Target: divalent cation tolerance protein CutA from Sphingomonadales.

Target sequence: MSALIWTVFRDEGQARPVVAILLHEKLVACANLSVEIQSIFLWRDNIDEQHECGVLLKTHQSLLKDAIERLESLHPYETPAILGWQCSEVGVATDAWLSELVEPGGNGG

Starting minibinder sequence: DPNGREMLTKKETEVVRLALKLGGKDELTEEDRKKIIWARDKLKEFRKKTKDPVAKEAFAYAIETLEALLRRMN

All structures and outcomes described here were computed predictions, and none was checked by experiment.

In step 1, p.Leu20Lys/p.Lys21Met was predicted to be harmful for binding, and the starting design was retained. The substitutions reversed the order of a hydrophobic and a charged residue in the binder's first helix. Neither design could be placed reliably on the target, so no contact explained the difference.

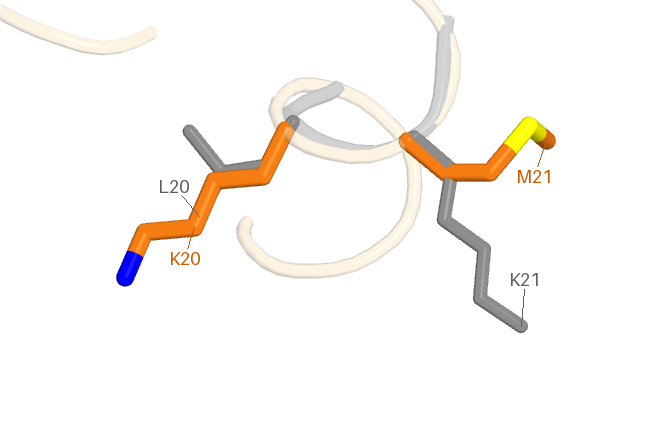
Binder p.Leu20Lys/p.Lys21Met, with the old binder laid onto the new pose, old side chains gray and new ones orange; target residues, blue in close-ups, are too distant to be drawn here. Here and below, any dashes link polar atoms that lie close in one sampled model; the discussion ignores those that don't recur across predictions.

In step 2, adding p.Asp52Thr/p.Ala58Val was expected to make binding tighter, and this variant became the best design so far. The binder now had a well-defined position, with Val58 in its third helix resting against target Pro17 and Ile21. Binder Thr52, in a loop, made no consistent contact. Valine probably covered that nonpolar patch better than alanine could, although this step did not separate the substitutions.

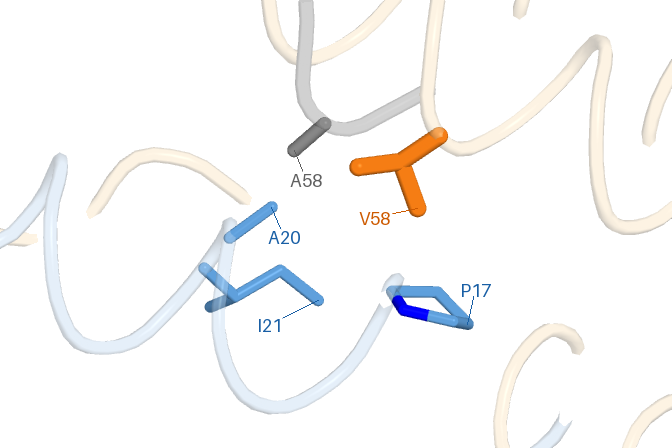
Binder p.Ala58Val beside target Pro17, Ala20 and Ile21.

With p.Met7Val/p.Arg17Asn in step 3, predicted affinity was lower than for the best design so far. Binder Met7, in a loop, had touched target Ile21 and Glu25 and hydrogen-bonded to Glu25 through its backbone. In the first helix, binder Arg17 had lain against target Leu74 and His75 and hydrogen-bonded to the backbone of His75 and Tyr77. The variant had no reliable placement, perhaps because asparagine could not reach as far, though the valine may also have contributed.

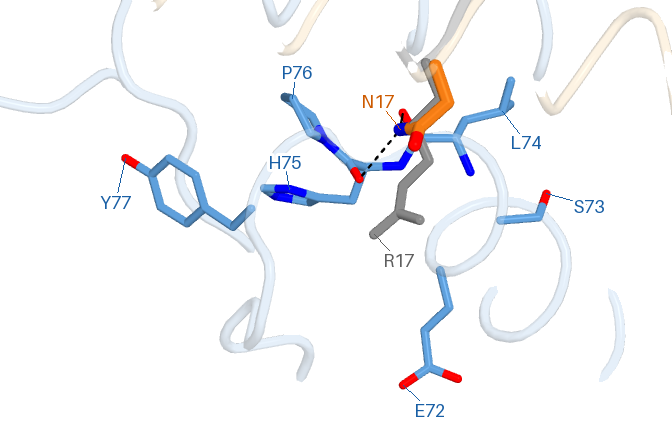
Binder p.Arg17Asn with the target stretch from Glu72 to Tyr77.

In step 4, p.Arg5His/p.Val58Trp was modelled as very harmful for binding. From its loop, binder Arg5 had hydrogen-bonded to the backbone of target Glu25, Lys26 and Leu101, while binder Val58 had covered target Pro17 and Ile21. The arrangement of the complex became uncertain. Histidine may have been too short, tryptophan too bulky, or both.

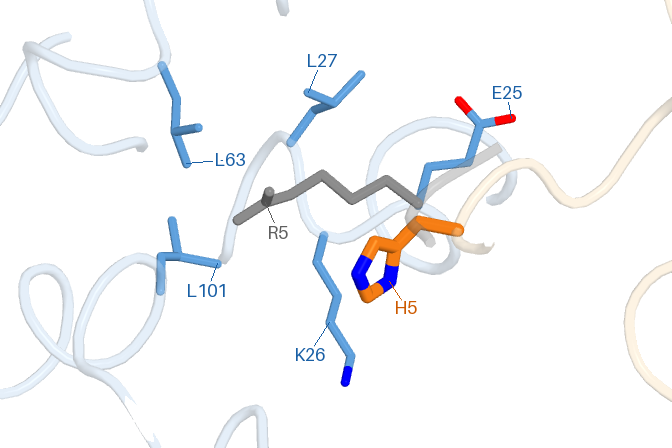
Binder p.Arg5His near target Glu25, Lys26, Leu27, Leu63 and Leu101.

Adding p.Met7Ser in step 5 was expected to leave binding about the same, and it was not carried forward. Serine gave up methionine's contact with target Ile21, but kept the packing and backbone hydrogen bond to Glu25 and added a side-chain hydrogen bond to it. The polar gain may have offset the nonpolar loss, and a large hydrophobic side chain appeared unnecessary here.

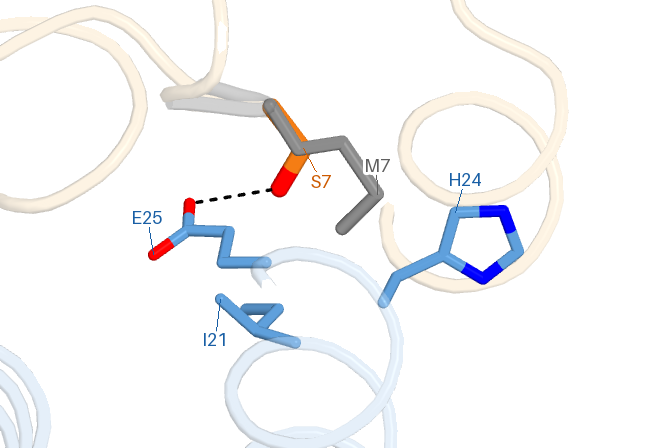
Binder p.Met7Ser beside target Ile21, His24 and Glu25.

With p.Arg17Leu alone in step 6, computed affinity was lower than for the best design so far, and the binder no longer had a dependable position. Leucine could in principle have packed against target Leu74, but its side chain could not replace arginine's hydrogen bonds to the backbone of target His75 and Tyr77. This suggested that the target loop called for a long hydrogen-bond donor.

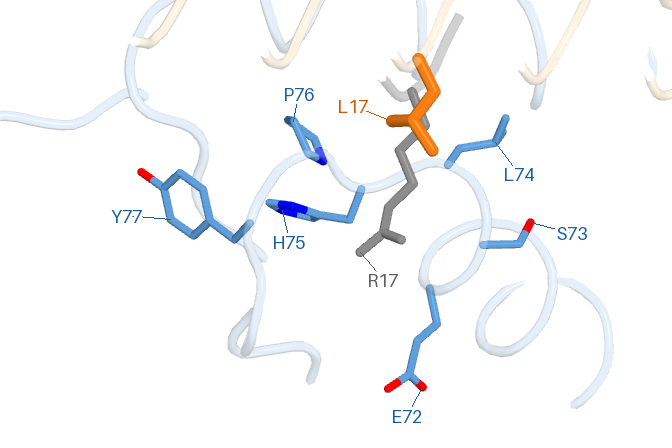
Binder p.Arg17Leu with the target segment that includes Leu74, His75 and Tyr77.

In step 7, p.Ala55Tyr was predicted to be highly beneficial for binding and entered the best design so far. Binder Ala55, in the third helix, had made no lasting contact, whereas tyrosine lay against target His24 and hydrogen-bonded to Glu25. A ring tipped with a hydroxyl seemed well suited to these neighbouring aromatic and acidic residues. Binder Thr52 and Val54 also gained contacts with target His24 and Ala20, respectively, while binder Met7 lost its contact with target Ile21 and its backbone bond to Glu25.

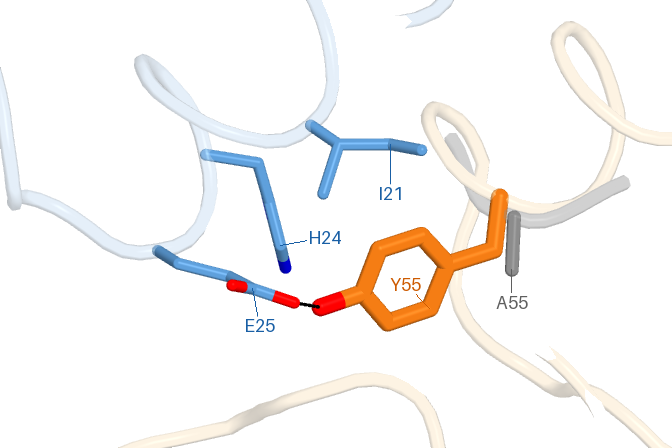
Binder p.Ala55Tyr beside target Ile21, His24 and Glu25.

With p.Thr52Asp in step 8, predicted affinity was similar to that of the best design so far, and threonine stayed. Aspartate kept the contact with target His24 and added a hydrogen bond, while binder Val54 lost touch with target Ala20 and binder Val58 with target Pro17. Since restoring the starting residue mattered little, Val58 was the likelier source of the gain in step 2, although the background now differed.

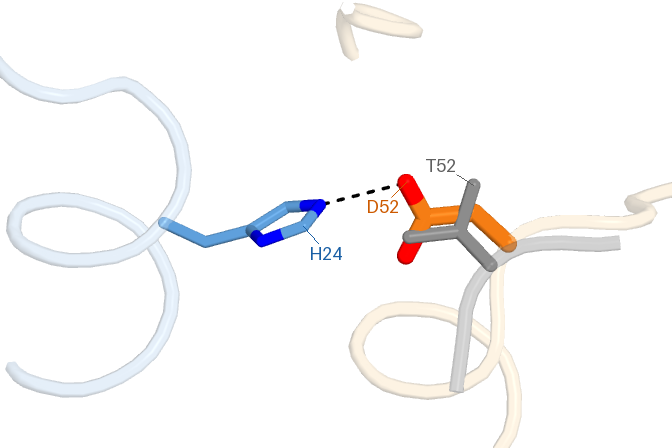
Binder p.Thr52Asp next to target His24.

In step 9, p.Thr13Val/p.Lys25Gly/p.Tyr55Asp was computed to be very harmful for binding, and no convincing complex emerged. Binder Thr13, in the first helix, had hydrogen-bonded to target Arg70 and touched Ser73 and Leu74; valine lacked its hydroxyl. Binder Asp55 removed the ring from target His24 and may have repelled Glu25. Binder Lys25 had made no regular contact, but glycine could have loosened its loop. The share due to each substitution remained unknown.

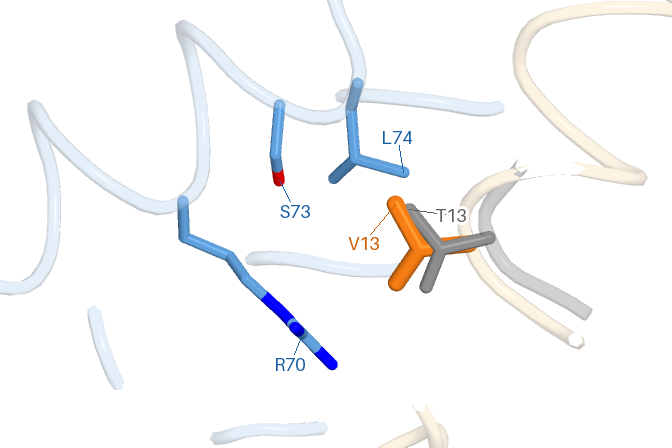
Binder p.Thr13Val with target Arg70, Ser73 and Leu74.

Adding p.Leu20Trp/p.Val54Thr in step 10 was expected to make binding much weaker. Binder Leu20 had sat against target Pro17 and Pro76. Tryptophan kept the backbone hydrogen bond to target Gln14 but left Pro76, spreading over Pro17, Val18, Ile21 and Leu74. In the third helix, binder Thr54 kept valine's contacts with target Ala20 and His24 and added a hydrogen bond to His24. The contacts did not readily explain so large a decline.

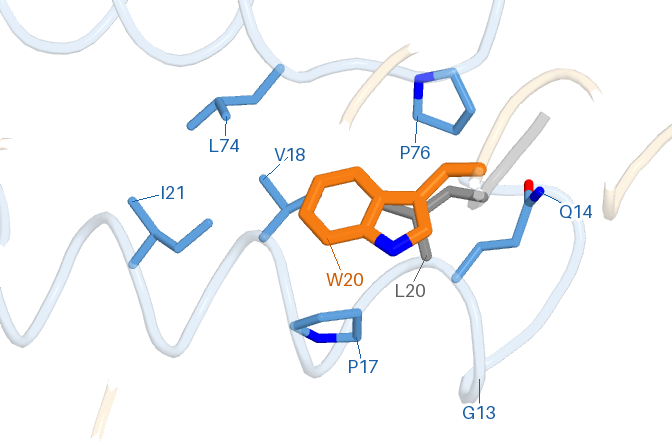
Binder p.Leu20Trp among target Gln14, Pro17, Val18, Ile21, Leu74 and Pro76.

With p.Arg17Leu in step 11, now alongside binder Tyr55, modelled affinity was far lower than for the best design so far. Arginine's hydrogen bonds to the backbone of target His75 and Tyr77 were again removed, and the placement again became unreliable. The tyrosine on the third helix apparently could not compensate for this loss on the first.

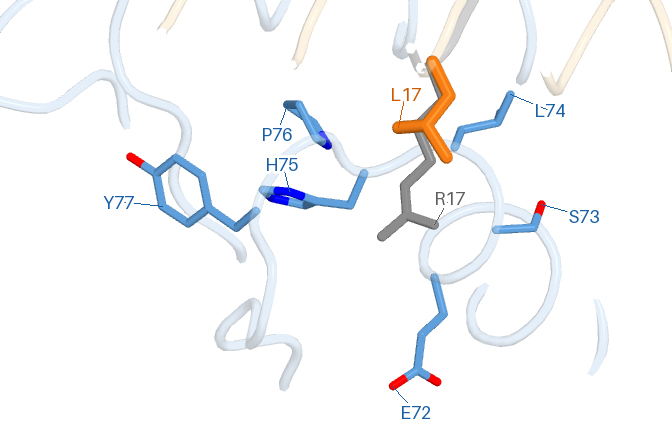
Binder p.Arg17Leu alongside target residues Glu72 through Tyr77.

In step 12, p.Leu8Ile/p.Leu20Lys was predicted to be very harmful for binding and left the binder's position unresolved. Binder Leu8, in a loop, had touched target Ile21 and made a backbone hydrogen bond to Glu25, which isoleucine's branching near the backbone might have disturbed. Binder Lys20 brought a charge to where leucine had met the nonpolar rings of target Pro17 and Pro76. This lysine had also featured in the decline at step 1, but neither step isolated it.

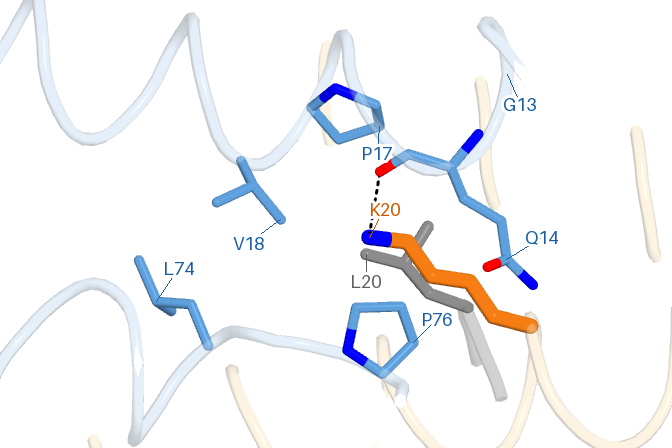
Binder p.Leu20Lys among target Gln14, Pro17, Val18, Leu74 and Pro76.

Adding p.Leu20Ile/p.Val54Phe in step 13 was expected to make binding weaker. Both positions kept their partners, with binder Ile20 adding packing against target Gln14 and binder Phe54 reaching target Ile21. Binder Arg5 also gained contacts with target Lys26, Leu63 and Leu101. However, binder Leu8, Thr52 and Val58 came away from target Ile21, His24 and Pro17, respectively. The altered side-chain shapes may have shifted the binder at the expense of its existing fit.

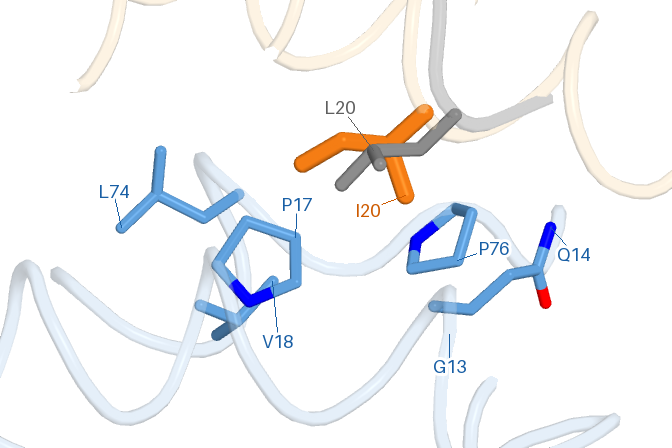
Binder p.Leu20Ile with target Gly13, Gln14, Pro17, Val18, Leu74 and Pro76.

With p.Val54Ile/p.Tyr55Ser in step 14, predicted affinity was far lower than for the best design so far. Binder Ser55 held neither target His24 nor Glu25, and binder Ile54 kept target His24 but lost Ala20. Binder Leu8, Thr52 and Val58 lost the same packing as in step 13, although Arg5 and Met7 gained contacts. Given step 7, removal of the tyrosine was the likeliest cause, with serine too short for its hydroxyl to stand in.

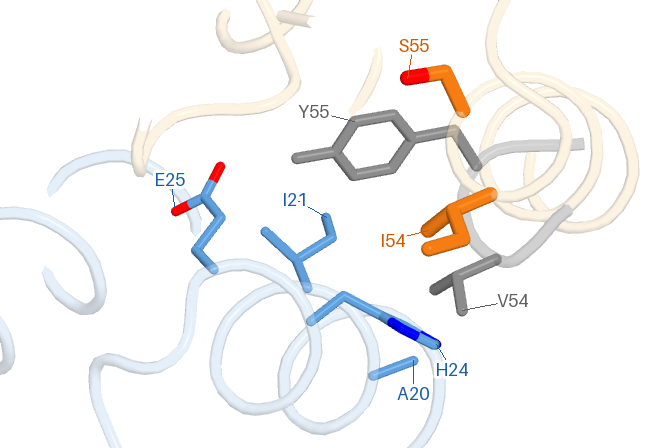
Binder p.Val54Ile/p.Tyr55Ser beside target Ala20, Ile21, His24 and Glu25.

In step 15, p.Arg17Leu/p.Lys21Tyr was modelled as very harmful for binding. Binder Lys21 had touched target Pro76 and formed a salt bridge with Glu78, which tyrosine could not reproduce. The variant could not be positioned with confidence. Because p.Arg17Leu alone had done comparable damage in step 11, this result said little about the tyrosine.

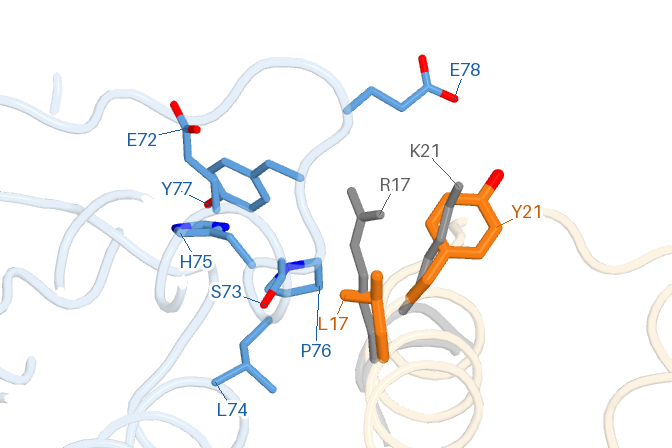
Binder p.Arg17Leu/p.Lys21Tyr with the target stretch from Glu72 to Glu78.

Adding p.Lys21Tyr/p.Gly24Lys/p.Ala62Leu in step 16 was expected to make binding tighter, and all three entered the best design so far. In the first helix, binder Gly24 had only grazed target Arg10 and Gln14, whereas lysine made a backbone hydrogen bond to Arg10 and lay along Pro76 and Tyr77. Binder Tyr21 gave up the salt bridge and merely brushed target Gln14, Pro76 and Glu78. Binder Leu62, in the third helix, just reached target Pro17, while the packing of binder Leu20 moved from target Pro17 to Gln14. The contacts pointed to binder Lys24, whose long aliphatic stem could suit those rings, but no variant isolated it.

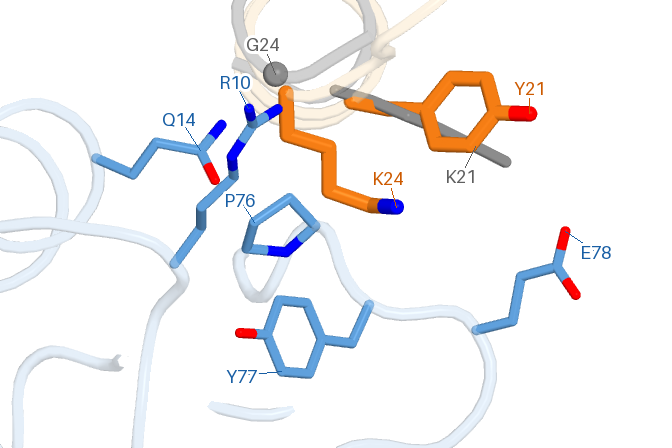
Binder p.Lys21Tyr/p.Gly24Lys near target Arg10, Gln14, Pro76, Tyr77 and Glu78.

With p.Arg5Leu/p.Leu8Val/p.Leu62Ser in step 17, computed affinity was far lower than for the best design so far. Binder Leu5 touched target His24, Glu25 and Lys26 but lacked arginine's hydrogen bond to the Glu25 backbone. Binder Val8 made backbone bonds to target Glu25 and Arg70 but no longer reached Ile21, and binder Ser62 lost the faint contact with target Pro17. Binder Met7 and Leu20 also lost packing against target Arg70 and Gln14, respectively. A poorer fit of the binder's N-terminal loop was a plausible cause, though no single substitution could be blamed.

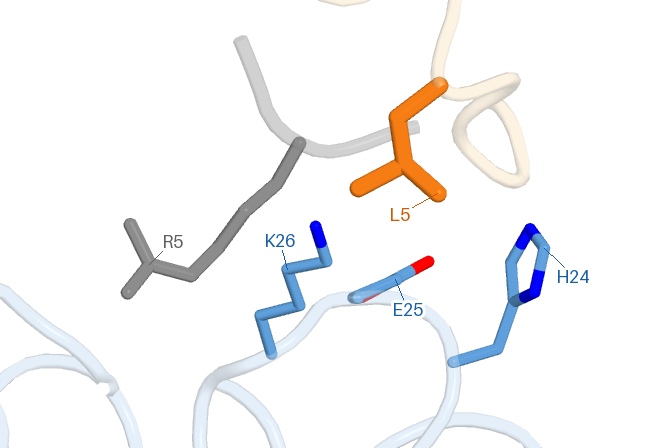
Binder p.Arg5Leu with target His24, Glu25 and Lys26, the old binder laid onto the new pose.

The best design overall came from step 16 and carried p.Lys21Tyr/p.Gly24Lys/p.Asp52Thr/p.Ala55Tyr/p.Ala58Val/p.Ala62Leu. It ranked far above the start in predicted binding, and its interface was modelled with confidence.

Final sequence: DPNGREMLTKKETEVVRLALYLGKKDELTEEDRKKIIWARDKLKEFRKKTKTPVYKEVFAYLIETLEALLRRMN

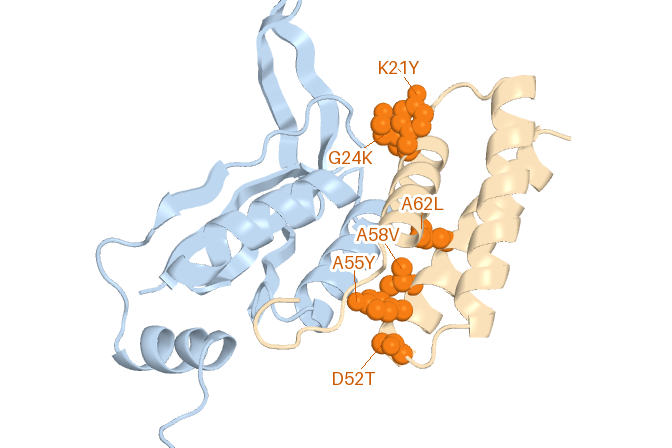
The whole final complex, with the target pale blue, the binder pale orange and side chains that differ from the start as orange spheres.

On the binder's third helix, the predictions favored tyrosine at position 55, against target Ile21, His24 and Glu25; this was the only gain traced to a single substitution. With less certainty, they favored compact hydrophobic side chains nearby: binder Val58 on target Pro17 and Ile21, and binder Val54 on target Ala20 and His24. On the first helix, the clearest preference was for binder Arg17, a long donor able to reach the target backbone around His75.

Combined substitutions gave weaker support to binder Arg5 bonding to the backbone of target Glu25, binder Leu8 covering target Ile21, the hydroxyl of binder Thr13 meeting target Arg70, and binder Leu20 and Lys24 packing around target Pro76. Binder position 7 tolerated serine, and position 52 aspartate. The predictions disfavored leucine at binder position 17, along with variants that put small or acidic residues at 55, bulky aromatics at 20, 54 or 58, lysine at 20, or shorter side chains at 5 and 8, even when those variants made new contacts.